# Tuning a minibinder against an AgmX/PglI domain protein

The target is an AgmX/PglI C-terminal domain-containing protein from Nannocystis sp., and the starting design is a 64-residue minibinder.

Target sequence: MTIKKPWLLSVIIAVCAGTAHAGDGTGTIDKDKIREVVRAHIVEIRECYNATLASDPEAQGRVVIDFTIGPQGTVTQAAVGSSDMGEVAAPTCMRDAIQGWVFPAPSGGSVKVSYPFLLEPG

Starting design: EEEIKEFLLENLRFNREQGLSEKIFQFDFPPDEKYSREEIDEIVEKYRKFFKKNKKELLELAEQ

Here is the predicted structure of the unmutated complex.
């Protein structure tokens, strides 16, 4: 039984306090909250896809958008993470739309999200 | 297979409720779980193949 353990833990904690504490790199948000925002904006995603369908009626595929929800809920970065659509207009349109969305503010900092869409003509 | 079917049906019904003629499936991966790019692509592709194989049945069920 050693009384020095509390001080050693304090020293370890102090070393770890070198992190910015701005979310400690591990923000959290409920995935259902992310889905709610995406669904509220689904017409924007459809409009991006419809533009491609106008020139290629059989266009289809997977588009993954990687975006960061900042500490205040705004999207601070968005990128096309991957796409198998064979063209870049629809994925780029979706990325640009998502860049303008607002989410509930995450707990503990920013959150990185990878959000796949699977697009199929009707 | 029941999880895939339920996911696809829920998305198809949402699309219909929004008046969408296109099929747009939304995959809401938990952000606190680390999925690699390859893992995400494999999961989405598995669901895509299931949808293509069962498209007629799924569309009929979603219209109920």
């Amino acid at each position: 039984m050693t009384i020095k353990k509390p001080w050693l833990l304090s020293v370890i904690i102090a070393v770890c306090a070198g992190t910015a504490h701005a979310g400690d790199g591990t923000g959290t948000i409920d995935k259902d909250k992310i889905r709610e925002v995406v669904r509220a904006h689904i017409v924007e995603i459809r409009e991006c896809y419809n533009a491609t369908l106008a020139s290629d009626p059989e266009a289809q595929g997977r588009v993954v958008i990687d975006f960061t929800i900042g500490p205040q809920g705004t999207v601070t970065q968005a990128a096309v993470g991957s796409s198998d659509m064979g063209e870049v207009a629809a994925p780029t349109c979706m990325r640009d739309a998502i860049q303008g969305w607002v989410f509930p503010a995450p707990s503990g900092g920013s959150v990185k999200v990878s959000y796949p869409f699977l697009l199929e003509p009707g | 297979e029941e999880e895939i079917k339920e996911f696809l049906l829920e998305n198809l019904r949402f699309n219909r409720e929004q008046g969408l003629s296109e099929k747009i499936f939304q995959f809401d991966f938990p952000p606190d779980e680390k999925y690699s790019r390859e893992e995400i692509d494999e999961i989405v592709e598995k669901y895509r193949k299931f949808f293509k194989k069962n498209k007629k049945e799924l569309l009929e069920l979603a219209e109920q």

The binder's strand, Lys23 to Phe27, pairs with the target strand running from Pro116 to Glu120. Its first helix lies against the target helix bearing Arg35, Arg39 and Ile42, while its second forms salt bridges with target Arg62, Asp66, Asp84 and Glu120.

All structures and binding effects here are model predictions, and experiments might disagree. Each variant is built on and compared with the incumbent, the best design so far. Target residues are labeled as such; all others are the binder's.

## 1. Positions 24 and 52

Arginine in place of Ile24, with phenylalanine in place of Lys52, is expected to reduce affinity. Arg24 trades packing against target Ile45 and Leu119 for a hydrogen bond to target Asn50, and Phe52 cannot keep the salt bridge to target Glu120. The binder shifts and its strand pairs in a different register.

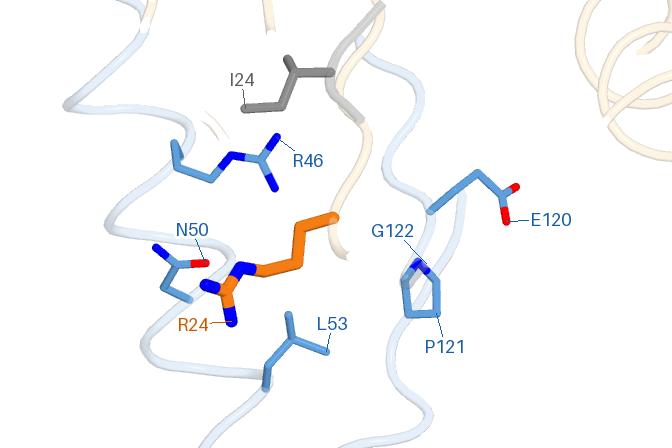
Arginine in place of Ile24 near target Arg46, Asn50 and Leu53, with the old binder superimposed on the new pose (old side chain gray, new orange, target blue). Only one of the repeated predictions is pictured each time, with dashes for its possible hydrogen bonds; only those that persist from model to model count as bonds in the text.

## 2. Positions 22 and 23

With methionine in place of Glu22 and tyrosine in place of Lys23, computed binding goes up. Met22 gives up a hydrogen bond to target Asn50 but reaches target Leu53 and Pro121. Tyr23 keeps the strand pairing and adds contact with target Pro121 and Gly122. Broader nonpolar packing probably helps, though the two contributions cannot be separated. This variant becomes the incumbent.

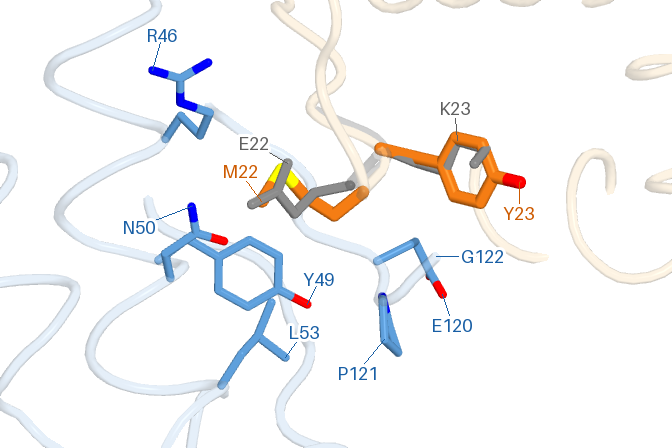
Methionine and tyrosine in place of Glu22 and Lys23, near target Tyr49, Leu53 and Pro121.

## 3. Positions 31 and 37

Glycine in place of Pro31 and leucine in place of Arg37 reduce predicted binding. Glycine abandons proline's contacts with target Lys31, Ile34 and Val111. Leucine touches target Val64 but has no charge to pair with target Asp66. Either loss could be responsible.

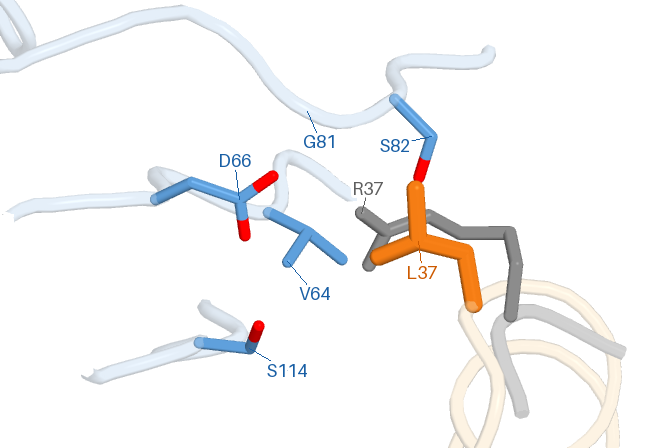
Leucine in place of Arg37, near target Val64, Asp66 and Gly81.

## 4. Position 26

Phenylalanine in place of Gln26 leaves predicted binding about the same. Like glutamine, the ring rests against target Val38, Tyr115 and Phe117. It gains target Arg39 but loses target Ile42, apparently an even exchange. The incumbent stays.

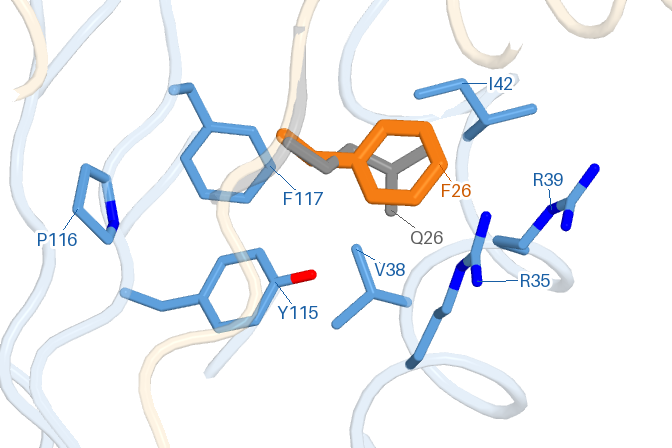
Phenylalanine in place of Gln26, near target Val38, Arg39 and Tyr115.

## 5. Positions 26 and 44

Isoleucine in place of Gln26, with tryptophan in place of Val44, is expected to reduce affinity sharply. No reliable binding arrangement emerges, so contacts offer no explanation. Val44 had fitted against target Arg62, Pro116 and Leu118, where tryptophan may be too bulky.

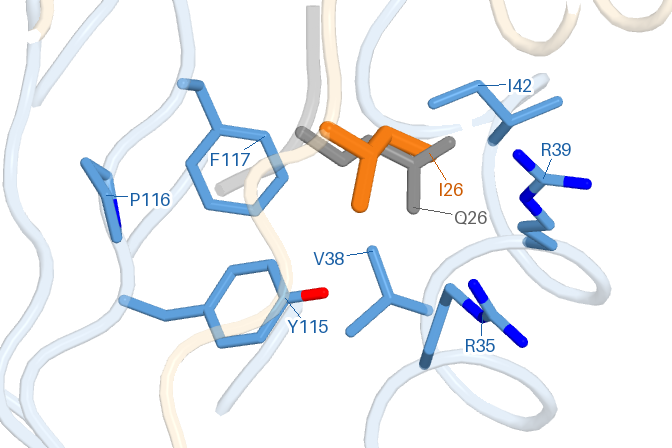
Isoleucine in place of Gln26, with target Val38, Ile42 and Phe117.

## 6. Positions 18 and 24

Given lysine in place of Gln18 and glutamine in place of Ile24, the design is predicted to bind more weakly. Lys18 only grazes target Ile42, which Gln18 lay against. Gln24, like arginine earlier, leaves target Ile45 and Leu119 for target Asn50, and Phe25 loses its backbone pairing with target Leu118. Both variants suggest that position 24 needs a hydrophobic anchor.

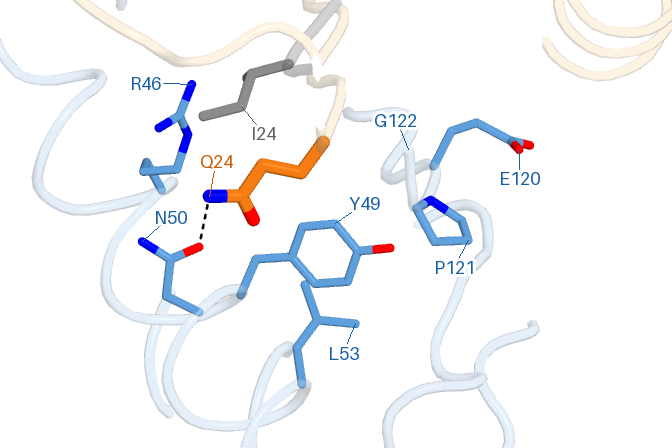
Glutamine in place of Ile24 near target Arg46, Asn50 and Leu53, with the old binder superimposed.

## 7. Positions 22 and 26

Computed binding goes down with proline in place of Met22 and isoleucine in place of Gln26. Pro22 still meets the target helix, but neither it nor Tyr23 packs against target Pro121. Ile26 picks up target Arg35 and Arg39 while losing target Ile42. A confident pose with Ile26 here suggests that tryptophan contributed to the collapse in variant 5.

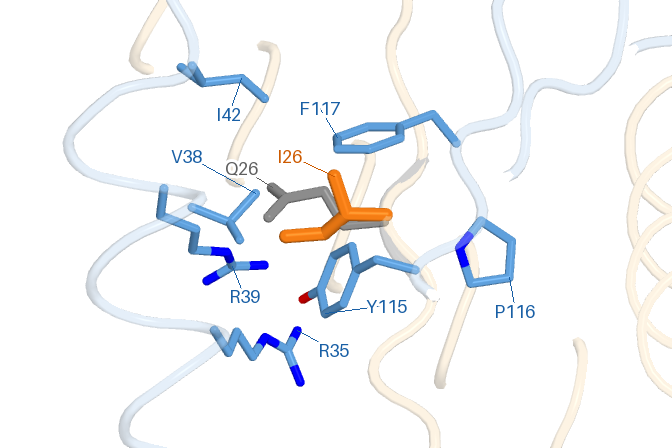
Isoleucine in place of Gln26, near target Arg35, Val38 and Arg39.

## 8. Positions 23 and 37

Proline in place of Tyr23, together with lysine in place of Arg37, is expected to reduce affinity. The backbone bond to target Glu120 and the salt bridge to target Asp66 both survive. Packing is the likelier cost: positions 22 and 23 lose target Pro121, and lysine lacks arginine's contacts with target Gly81 and Ser82.

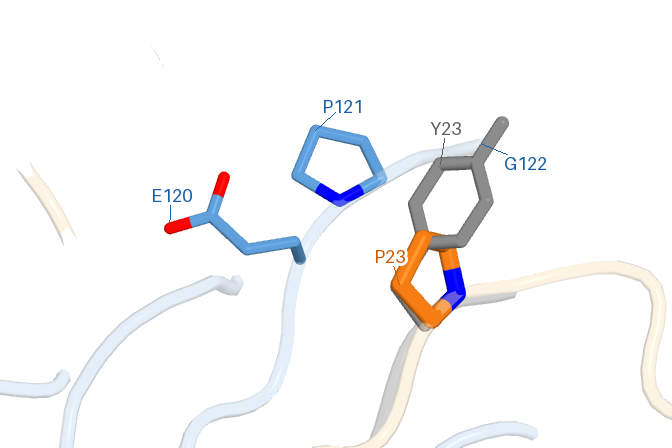
Proline in place of Tyr23, beside target Glu120, Pro121 and Gly122.

## 9. Positions 22 and 27

With lysine in place of Met22 and alanine in place of Phe27, predicted binding is reduced. Lys22 leaves methionine's largely nonpolar patch, perhaps repelled by target Arg46. Ala27 has no ring to cover target Pro116 and Leu118. The strand slips, so position 27 pairs with target Leu118 instead of Pro116.

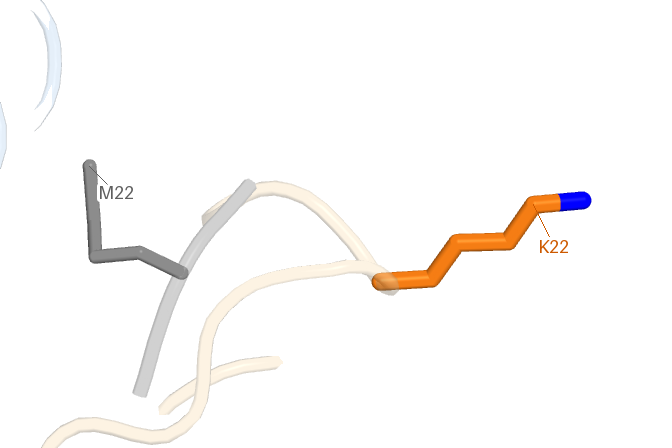
Lysine in place of Met22, with the old binder superimposed and no target residue near enough to draw.

## 10. Position 41

Predicted binding is essentially unchanged by glutamine in place of Asp41. The salt bridge to target Arg62 disappears while packing against that arginine remains, suggesting that this charge pair contributes little. Asp41 is retained.

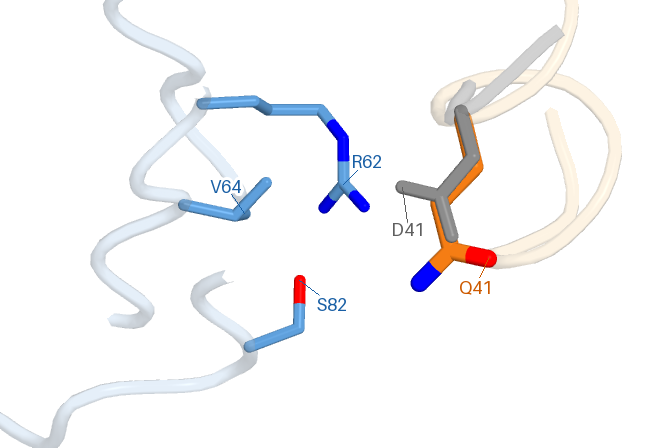
Glutamine in place of Asp41, near target Arg62, Val64 and Ser82.

## 11. Position 26

Methionine in place of Gln26 is expected to enhance affinity. It keeps glutamine's contacts with target Val38, Ile42, Tyr115 and Phe117 and adds target Arg39, while Ile24 now also reaches target Ile42. A flexible, unbranched, nonpolar chain seems to suit this groove between helix and strand: phenylalanine and isoleucine each reached target Arg39 but lost target Ile42. Met26 is carried forward.

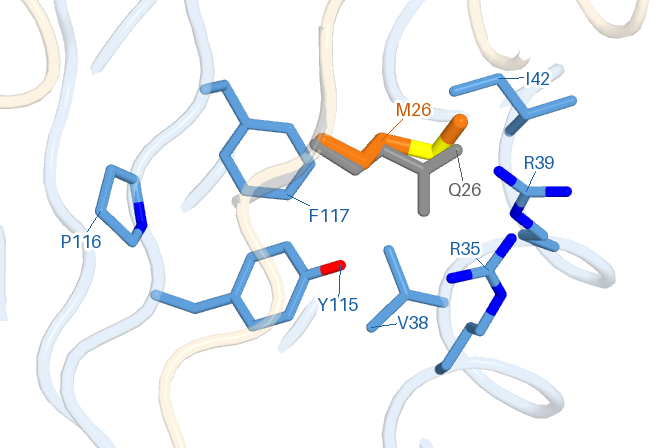
Methionine in place of Gln26, among target Val38, Arg39, Ile42, Tyr115 and Phe117.

## 12. Positions 51 and 52

Isoleucine in place of Phe51 and methionine in place of Lys52 send computed binding steeply down. Phe51 had packed against target Glu120, while Lys52 neutralized it and hydrogen-bonded to target Gln60. Both replacements make only glancing contact, which probably loosens this end of the second helix.

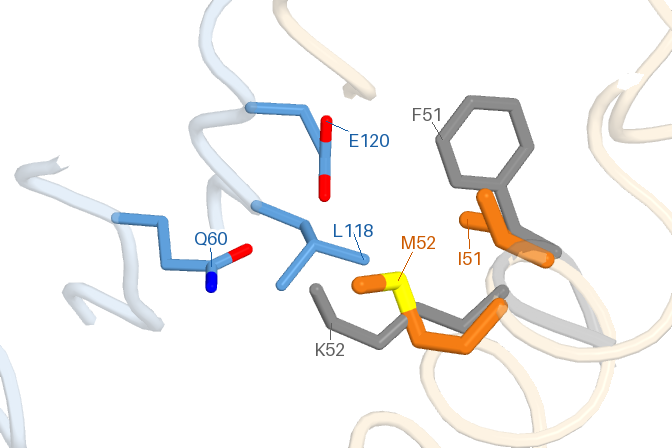
Isoleucine and methionine in place of Phe51 and Lys52 near target Gln60, Leu118 and Glu120, with the old binder superimposed.

## 13. Positions 18 and 25

The variant with tyrosine in place of Gln18 and methionine in place of Phe25 is predicted to bind far more weakly. The contacts do not explain this: Tyr18 still meets target Ile42, and Met25 still pairs with and lies against target Leu118.

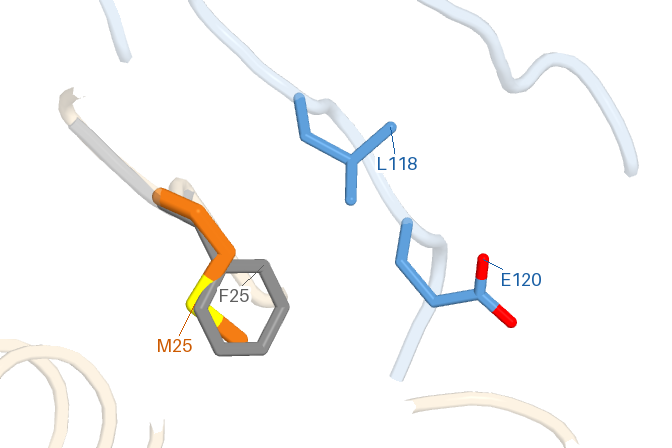
Methionine in place of Phe25, near target Leu118 and Glu120.

## 14. Positions 14 and 28

With glutamine in place of Phe14 and methionine in place of Asp28, predicted binding is greatly reduced. Gln14 hydrogen-bonds to target Arg39 but no longer covers target Ile42. Met28 finds new packing, yet forfeits the salt bridge to target Arg35 and the hydrogen bond to target Tyr115. Glu10 also loses its bridge to target Arg39, so this basic helix plausibly misses its acidic partners.

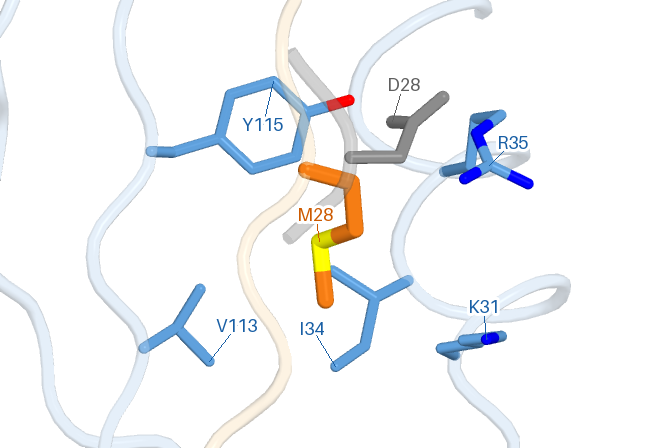
Methionine in place of Asp28, near target Lys31, Ile34, Arg35 and Tyr115.

## 15. Positions 22 and 37

Isoleucine in place of Met22 and serine in place of Arg37 are together expected to reduce affinity. Isoleucine keeps target Arg46 and Tyr49 but misses target Leu53 and Pro121, while serine makes no lasting contact. Both side chains appear too short.

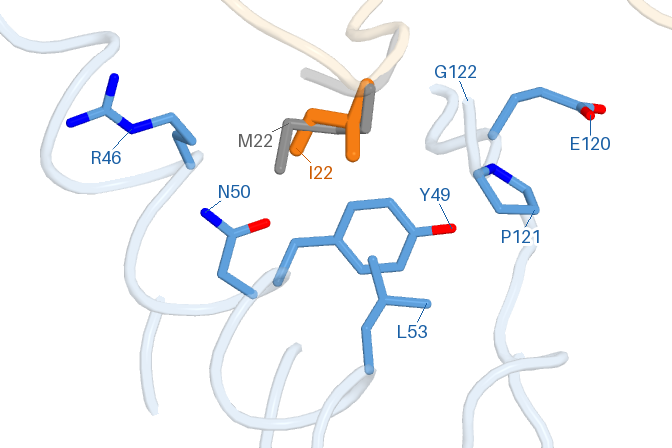
Isoleucine in place of Met22, with target Arg46, Tyr49, Leu53 and Pro121.

## 16. Positions 23 and 31

Computed binding falls with serine in place of Tyr23 and alanine in place of Pro31. Serine hydrogen-bonds to the backbone of target Gly122 but loses the ring's packing, and Met22 lets go of target Leu53 and Pro121. Alanine, like glycine earlier, misses target Ile34 and Val111. Lost packing at both ends of the strand is the likely cause.

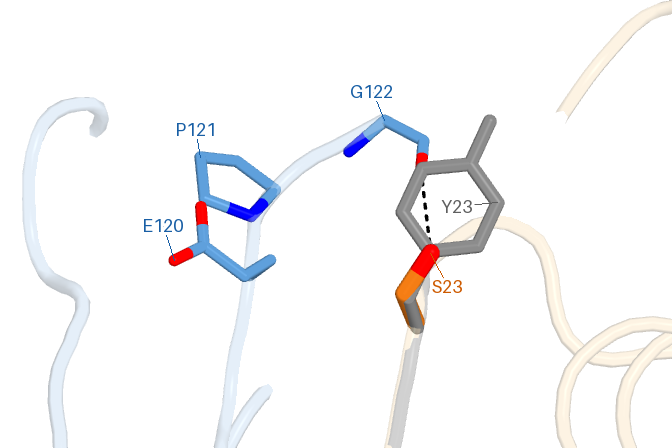
Serine in place of Tyr23, beside target Glu120, Pro121 and Gly122.

## 17. Position 47

Histidine in place of Tyr47 makes no appreciable difference to predicted binding. Neither side chain engages the target consistently, and the incumbent keeps its tyrosine.

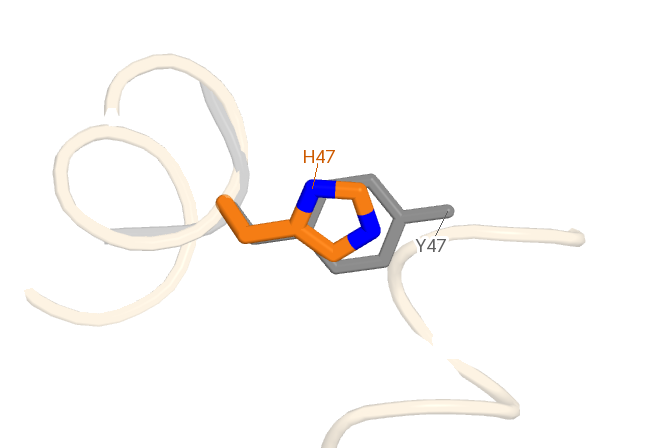
Histidine in place of Tyr47, with no target residue near enough to draw.

## 18. Positions 10 and 55

With aspartate in place of Glu10 and arginine in place of Lys55, predicted binding is improved. Asp10 keeps the salt bridge to target Arg39 but drops the one to target Arg35. Arg55 hydrogen-bonds to the backbone of target Pro121, which lysine only brushed. That bond may help, but neither mutation is tested alone. Both are kept.

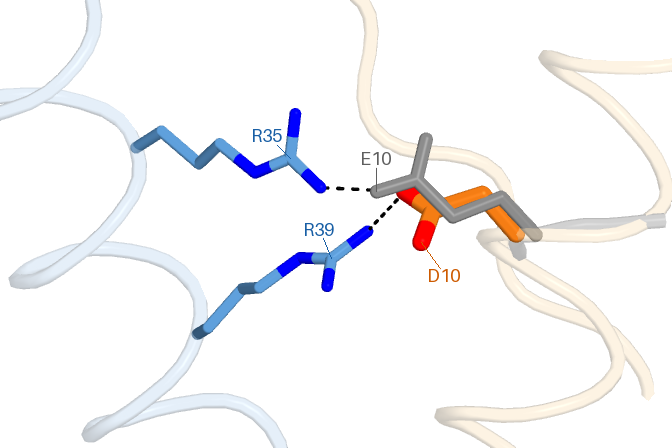
Aspartate in place of Glu10, with target Arg35 and Arg39.

## The resulting design

The best design overall carries Asp10, Met22, Tyr23, Met26 and Arg55. It has a confidently modelled interface and is predicted to bind far more tightly than the start.

Final sequence: EEEIKEFLLDNLRFNREQGLSMYIFMFDFPPDEKYSREEIDEIVEKYRKFFKKNRKELLELAEQ

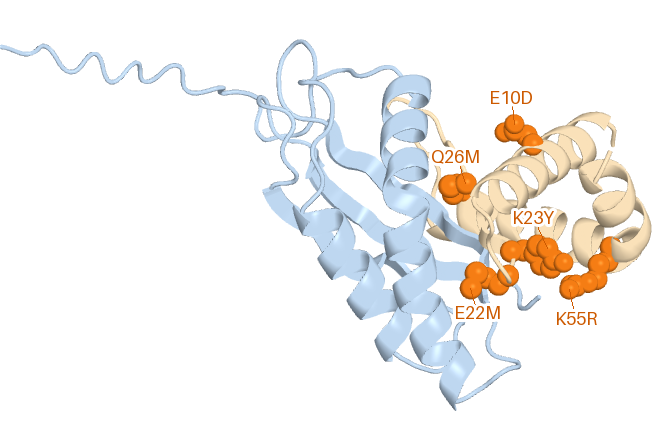
The final complex, with the target pale blue, the binder pale orange and the side chains that differ from the start as orange spheres.

## What this target wants

The predictions favor a binder strand paired with target Pro116, Leu118 and Glu120, with hydrophobic side chains facing the target helix: isoleucine at 24 and flexible methionine at 26, the only gain traced to a single mutation. They also favor methionine at 22 and tyrosine at 23 around target Pro121.

Paired mutations suggest keeping phenylalanine at 14, 25, 27 and 51, proline at 31 and compact valine at 44. The preferred charges complement the target: acids at 10 and 28 for its Arg39 and Arg35, arginine at 37 for its Asp66, lysine at 52 for its Glu120, and arginine at 55 for the backbone of its Pro121. Positions 41 and 47 tolerate the changes tried.

The computed results argue against polar residues at 24, shorter side chains at 22, 23, 31 and 37, and probably bulk at 44. Above all, they discourage giving up broad packing for an isolated hydrogen bond.